Researcher: The target is large ribosomal subunit protein uL11 from Methanocaldococcus jannaschii: MAKEVVEVLVTGGRATAGPPLGPAIGPLGVNVMQVVKEINEKTKDYEGMQVPVKVIVDTETRKFEIEVGIPPTTALIKKELGIETAAHEPRHEVVGNLTLEQVIKIAKMKKDAMLSYTLKNAVKEVLGTCGSMGVTVEGKDPKEVQKEIDAGVYDEYFKEE

The starting design is an 80-residue minibinder: SKEEREQEVVNEFYKFVGYAYNAAEKKGIFPPESFVEDVLDGLKRYRARPGLDSPDIFEEIDFMEEYLEKLLKRIKEANQ

Predicted complex (target, then binder):
Amino acid sequence: MAKEVVEVLVTGGRATAGPPLGPAIGPLGVNVMQVVKEINEKTKDYEGMQVPVKVIVDTETRKFEIEVGIPPTTALIKKELGIETAAHEPRHEVVGNLTLEQVIKIAKMKKDAMLSYTLKNAVKEVLGTCGSMGVTVEGKDPKEVQKEIDAGVYDEYFKEE
Amino acid sequence: SKEEREQEVVNEFYKFVGYAYNAAEKKGIFPPESFVEDVLDGLKRYRARPGLDSPDIFEEIDFMEEYLEKLLKRIKEANQ
């Protein structure tokens, strides 16, 4: 069993045969354009975001499988806010606001990839990232929202866990 | 098959482009200018090969040439 795994970052929906992807997988004997097409189909929901992708190639059969990773929480937050992923450092100031529903949406994406998470714990993790980025939630400091979640204030949001 | 042989040639070009990419972008050391020029010449000759009619292969060549042409320009500017 001769499987090779190539990990690359692609821009969701916009992968191409150029470097780094093409040169990383072409020498393994796979049809690069078929790989590109499947990556773009599987990353449509992450249009424009940096997405980790694993290309798993069976070097004997020249067949491949694509595993799409989950973008970093910071990238998901930036997409929800509509802010760019330019090379500027995160700010200490408030750069945006999310609703708790948007935070739960992001948390569900992360939870589905990590079987050990409860939804409340995944939400608290996203809230922590919001705090480190200068993003308020429900117009408040994310730490305040975490306390309110622990106090049961938002339990109706978690009923379908 | 004809398609498999054509793809094997393209995959060999990917090895050459990969060498240049890893040198320039990961190691920060430009490959030799003549190596890049030779790979570009090889791609141009392969594009002109009688009987080659795969749109996918032409697109792959386009992406390889685009990168190598930009890299060659960077090398020439650094050598001034």

How does it sit on the target?

Modeller: All structures and binding outcomes here are predicted rather than measured. Binder helix 1 lies along a target stretch rich in proline and glycine. Its N11 hydrogen-bonds to the backbone of target G26, and its Y14 rests against target G22, P23, G26, P27 and V32. Binder K15, V17 and Y21 also meet prolines. On helix 3, binder D56, E59 and E60 gather around target M33, binder F63 covers target T16, A17 and G18, and binder Y67 meets target P19.

Researcher: What does G18I do in binder helix 1?

Modeller: It is predicted to be very harmful. The glycine just grazes target P23, and with isoleucine there is no reliable bound arrangement. A branched side chain probably cannot fit where the helices come so close.

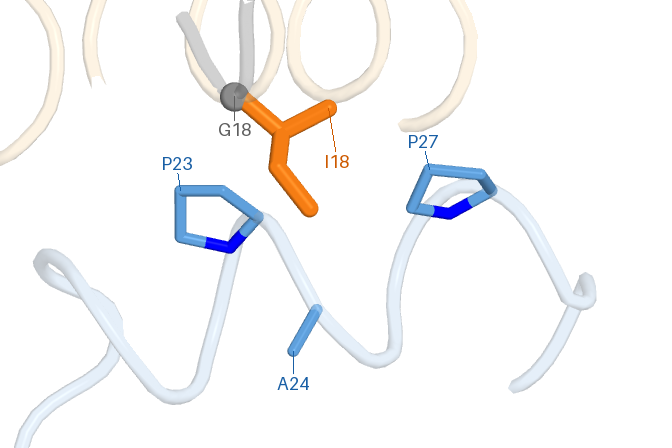
Binder G18I near target P23, A24 and P27, with the old side chain gray, the new one orange and target residues blue. Only one of the repeated predictions is pictured each time, with dashes for its possible hydrogen bonds; some don't hold up in repeat predictions, and the text doesn't count them.

Researcher: And N11W with Y14I, on the same helix?

Modeller: Computed binding drops sharply. The mutations replace both the amide bonded to target G26 and the ring spread over target P23 and P27, and the binder's placement becomes uncertain. Either could be responsible.

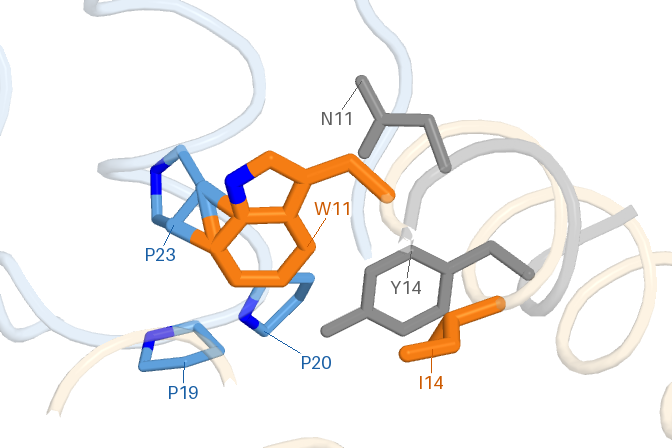
Binder N11W and Y14I with target P19, P20 and P23, the old binder overlaid on the new pose.

Researcher: What about Q7K, early in helix 1?

Modeller: It ranks about the same. Glutamine brushes target V30 and N31, and lysine makes similarly faint contact, extending to target G29. This loop edge seems to accept either flexible polar side chain.

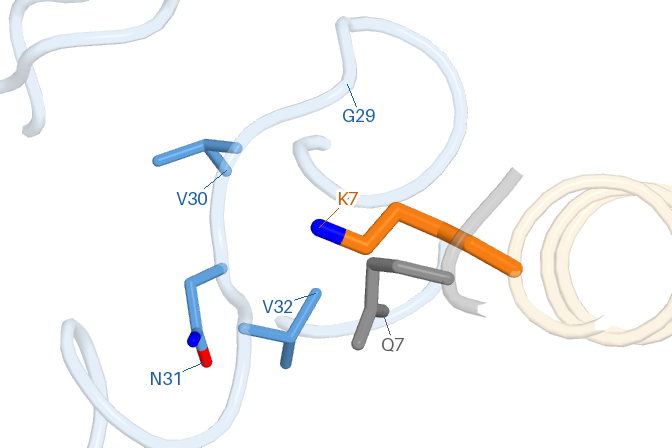
Binder Q7K beside target G29, V30, N31 and V32.

Researcher: Suppose Q7H is paired with Y67W in helix 3.

Modeller: The pair is predicted to be harmless, without benefit. Histidine only skims target N31, while tryptophan leans on target P19 as tyrosine does, so the larger ring finds no new partner.

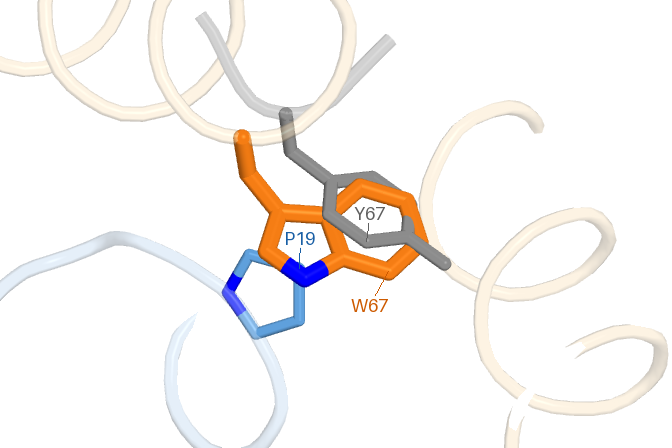
Binder Y67W beside target P19.

Researcher: How does Q7Y fare?

Modeller: It ranks far worse. Glutamine's light touch on the target loop gives way to a complex that cannot be placed reliably. Since lysine and histidine are tolerated, tyrosine's larger rigid ring may be the difficulty.

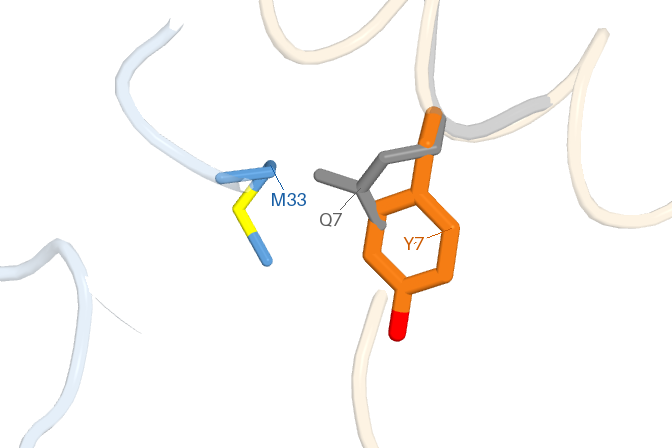
Binder Q7Y with target M33, the old binder overlaid on the new pose.

Researcher: And K15V, midway along helix 1?

Modeller: Computed binding holds steady, so the start remains the working design. Valine contacts target P27 just as lysine does, suggesting that this contact relies on hydrocarbon rather than charge.

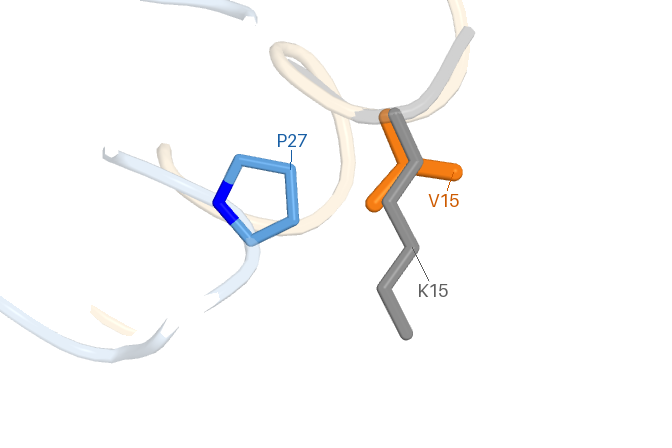
Binder K15V beside target P27.

Researcher: What happens with F63A and E65I in helix 3?

Modeller: Together they are expected to enhance affinity, and this variant becomes the working design. Alanine keeps the contact with target A17 but gives up target T16 and G18. Meanwhile binder V17 reaches target P19, and binder E60 reaches target A17. Binder position 65 has no lasting target contact either way. Removing the ring may let the helices settle closer, but neither mutation can be credited alone.

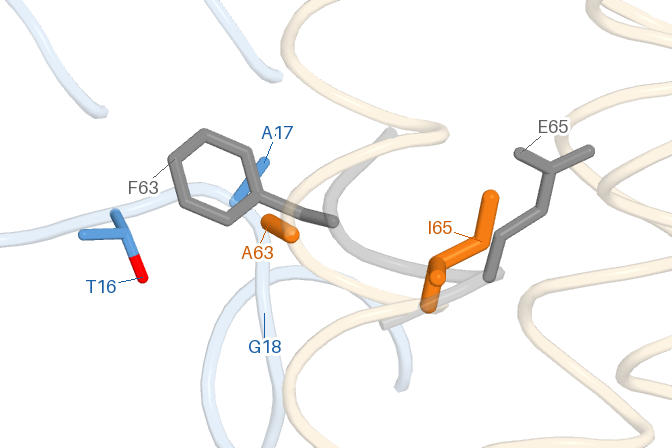
Binder F63A and E65I with target T16, A17 and G18.

Researcher: On that background, what does E59Y do in helix 3?

Modeller: The ranking hardly moves, and glutamate stays. Tyrosine retains target M33 and adds target A17, while binder Q7 and Y14 gain hydrogen bonds to the backbones of target V30 and A17, respectively. Extra contacts need not raise predicted affinity.

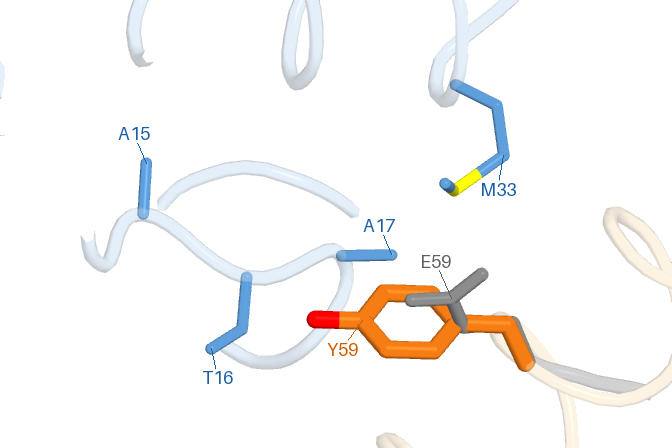
Binder E59Y near target A15, T16, A17 and M33.

Researcher: What about Y21K, farther along helix 1?

Modeller: It is expected to reduce affinity greatly. Tyrosine lies against target P19 and P20, whereas the lysine variant has no dependable docking position. Aromatic faces pair well with proline rings, and a flexible charged chain is probably a poor substitute.

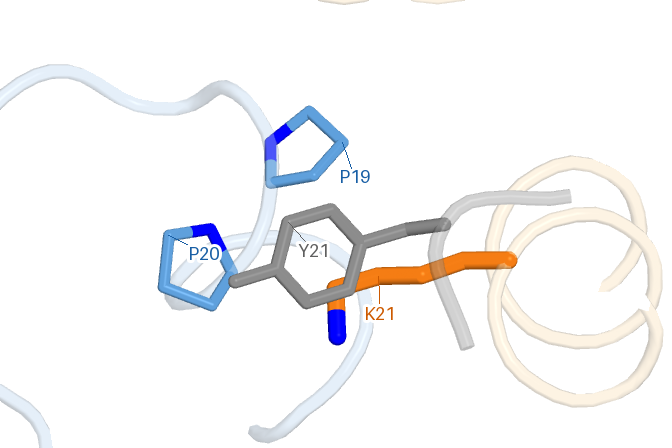
Binder Y21K beside target P19 and P20.

Researcher: And Y46F in helix 2?

Modeller: It is predicted to be harmless but is not carried forward. Neither ring makes sustained contact with the target, consistent with the hydroxyl mattering little here.

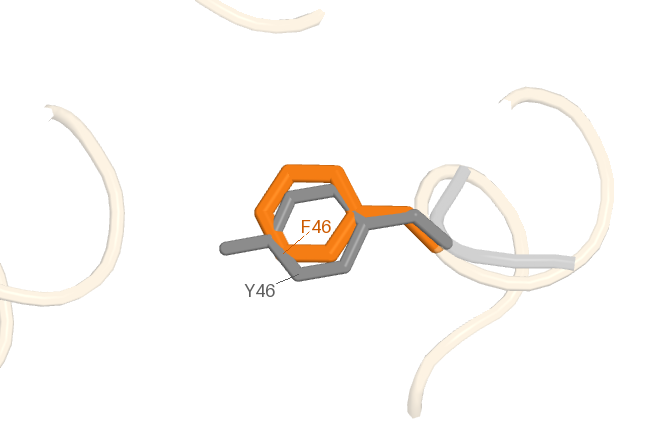
Binder Y46F, with no target residue close enough to draw.

Researcher: How about E33K in helix 2 with A63I in helix 3?

Modeller: Computed binding is about level, and neither is kept. Binder position 33 stays off the interface. Isoleucine touches target A17 as alanine does, although binder V17 loses target P19 and binder E60 loses target A17. Those contacts therefore seem dispensable, and binder position 63 need not be tiny.

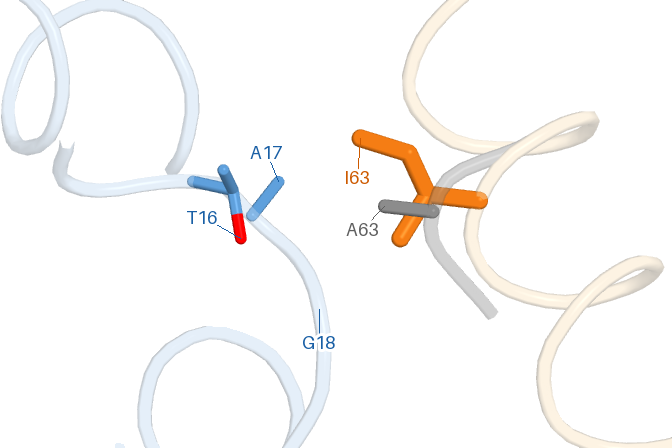
Binder A63I near target T16, A17 and G18.

Researcher: What does Y21F do?

Modeller: It is predicted to be severely harmful. Phenylalanine preserves the ring that meets target P19 and P20, yet no trustworthy complex emerges. With lysine also failing, the whole tyrosine side chain appears to matter, though its contacts do not explain the need for the hydroxyl.

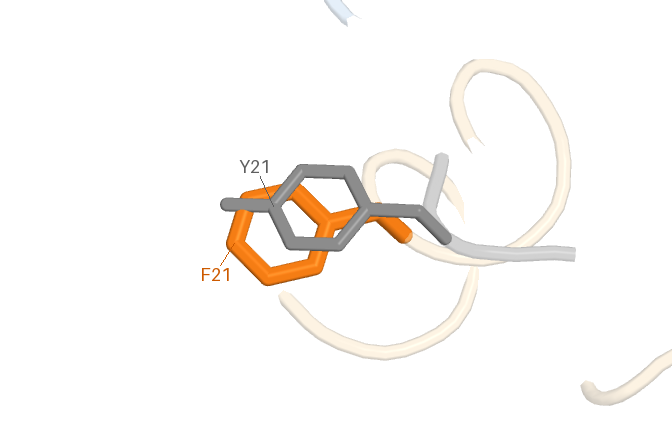
Binder Y21F, the old binder overlaid on the new pose, with no target residue close enough to draw.

Researcher: And V17I in helix 1 with E60I in helix 3?

Modeller: That variant ranks worse. Binder I17 still meets target P19 and P23, and binder I60 still meets target A17 and M33. Binder Y14 gains a hydrogen bond to the backbone of target A17 but loses target V32. Added bulk at 17 or lost polarity at 60 could be at fault; the pair does not separate them.

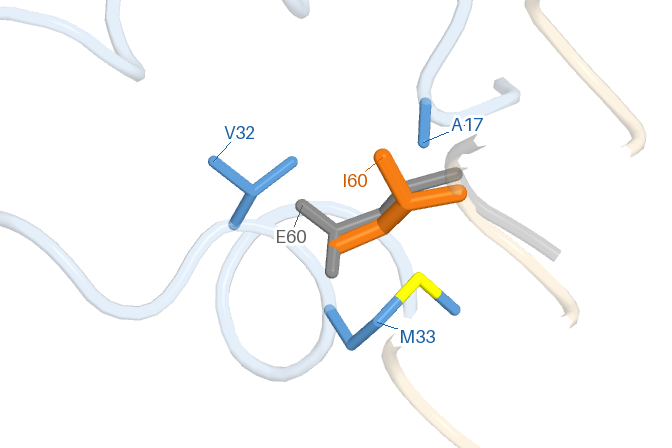
Binder E60I near target A17, V32 and M33.

Researcher: What about K2Q, at the start of helix 1, with E33K?

Modeller: Expected affinity is essentially unchanged, and the working design stays as it is. Neither position engages the target before or after, which probably explains why their charges matter so little.

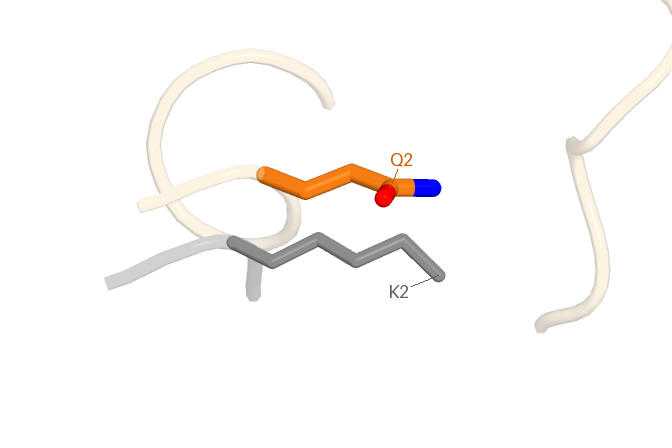
Binder K2Q, with no target residue close enough to draw.

Researcher: How does Y67M compare?

Modeller: It ranks about equally, so tyrosine stays. Methionine extends the contact from target P19 to target G18 and P23, but binder Y14 and V17 both lose target P23. This looks like a redistribution of packing with no net gain.

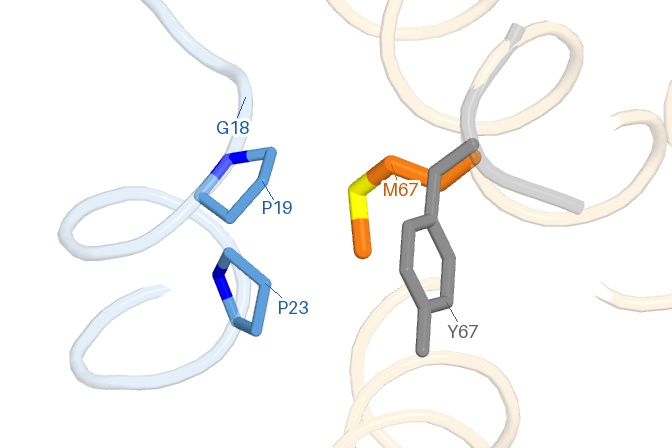
Binder Y67M with target G18, P19 and P23, the old binder overlaid on the new pose.

Researcher: And E60Q?

Modeller: Computed binding goes up, and the mutation joins the working design. Glutamine keeps glutamate's contacts with target A17 and M33. A neutral amide is plausibly easier to bury against these nonpolar residues than a charge. Binder Y14 also hydrogen-bonds to the backbone of target A17, but that bond appears in variants that do not improve, so it is not a sufficient explanation.

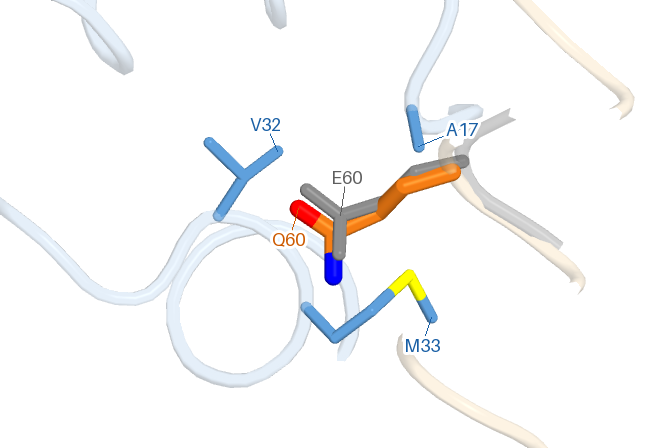
Binder E60Q near target A17, V32 and M33.

Researcher: What does G18A do?

Modeller: It is predicted to be slightly helpful and is kept. Alanine sits against target P23, which glycine only grazes, while binder Q60 trades target A17 for target V32. A methyl group seems to fill a gap too small for isoleucine, and it may also steady the helix.

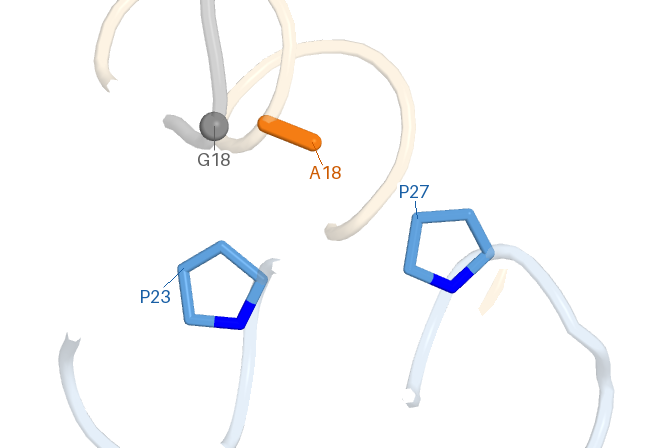
Binder G18A beside target P23 and P27.

Researcher: Which design ranks best overall?

Modeller: The one carrying G18A, E60Q, F63A and E65I, which ranks far better than the start and has a confidently predicted interface: SKEEREQEVVNEFYKFVAYAYNAAEKKGIFPPESFVEDVLDGLKRYRARPGLDSPDIFEQIDAMIEYLEKLLKRIKEANQ

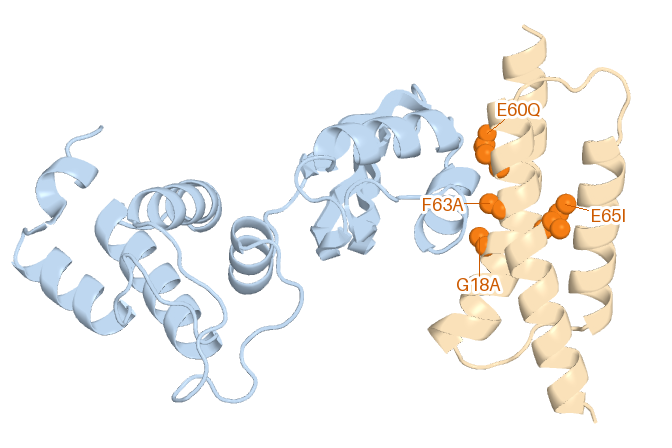
The final complex, with the target pale blue, the binder pale orange and side chains that differ from the start as orange spheres.

Researcher: So what does this target want from a binder?

Modeller: The predictions favor a helix fitted closely to its prolines and exposed backbone. Binder Y14 covers the target surface around P23 and P27 and bonds to the backbone of target A17, while binder N11 bonds to the backbones of target G26 and V30. Binder position 21 favors tyrosine specifically, against target P19 and P20, and binder position 18 needs a small side chain, with alanine slightly ahead of glycine.

On helix 3, they favor neutral, polar glutamine at binder 60 beside target V32 and M33, with binder D56 forming a salt bridge to target K37 nearby. Alanine at binder 63 with isoleucine at 65 is favored as a pair, although isoleucine also fits at 63. Binder positions 15, 59 and 67 allow some variety. The changes to avoid are bulk at 18, tyrosine at 7, lysine or phenylalanine at 21, and the combinations N11W with Y14I and V17I with E60I.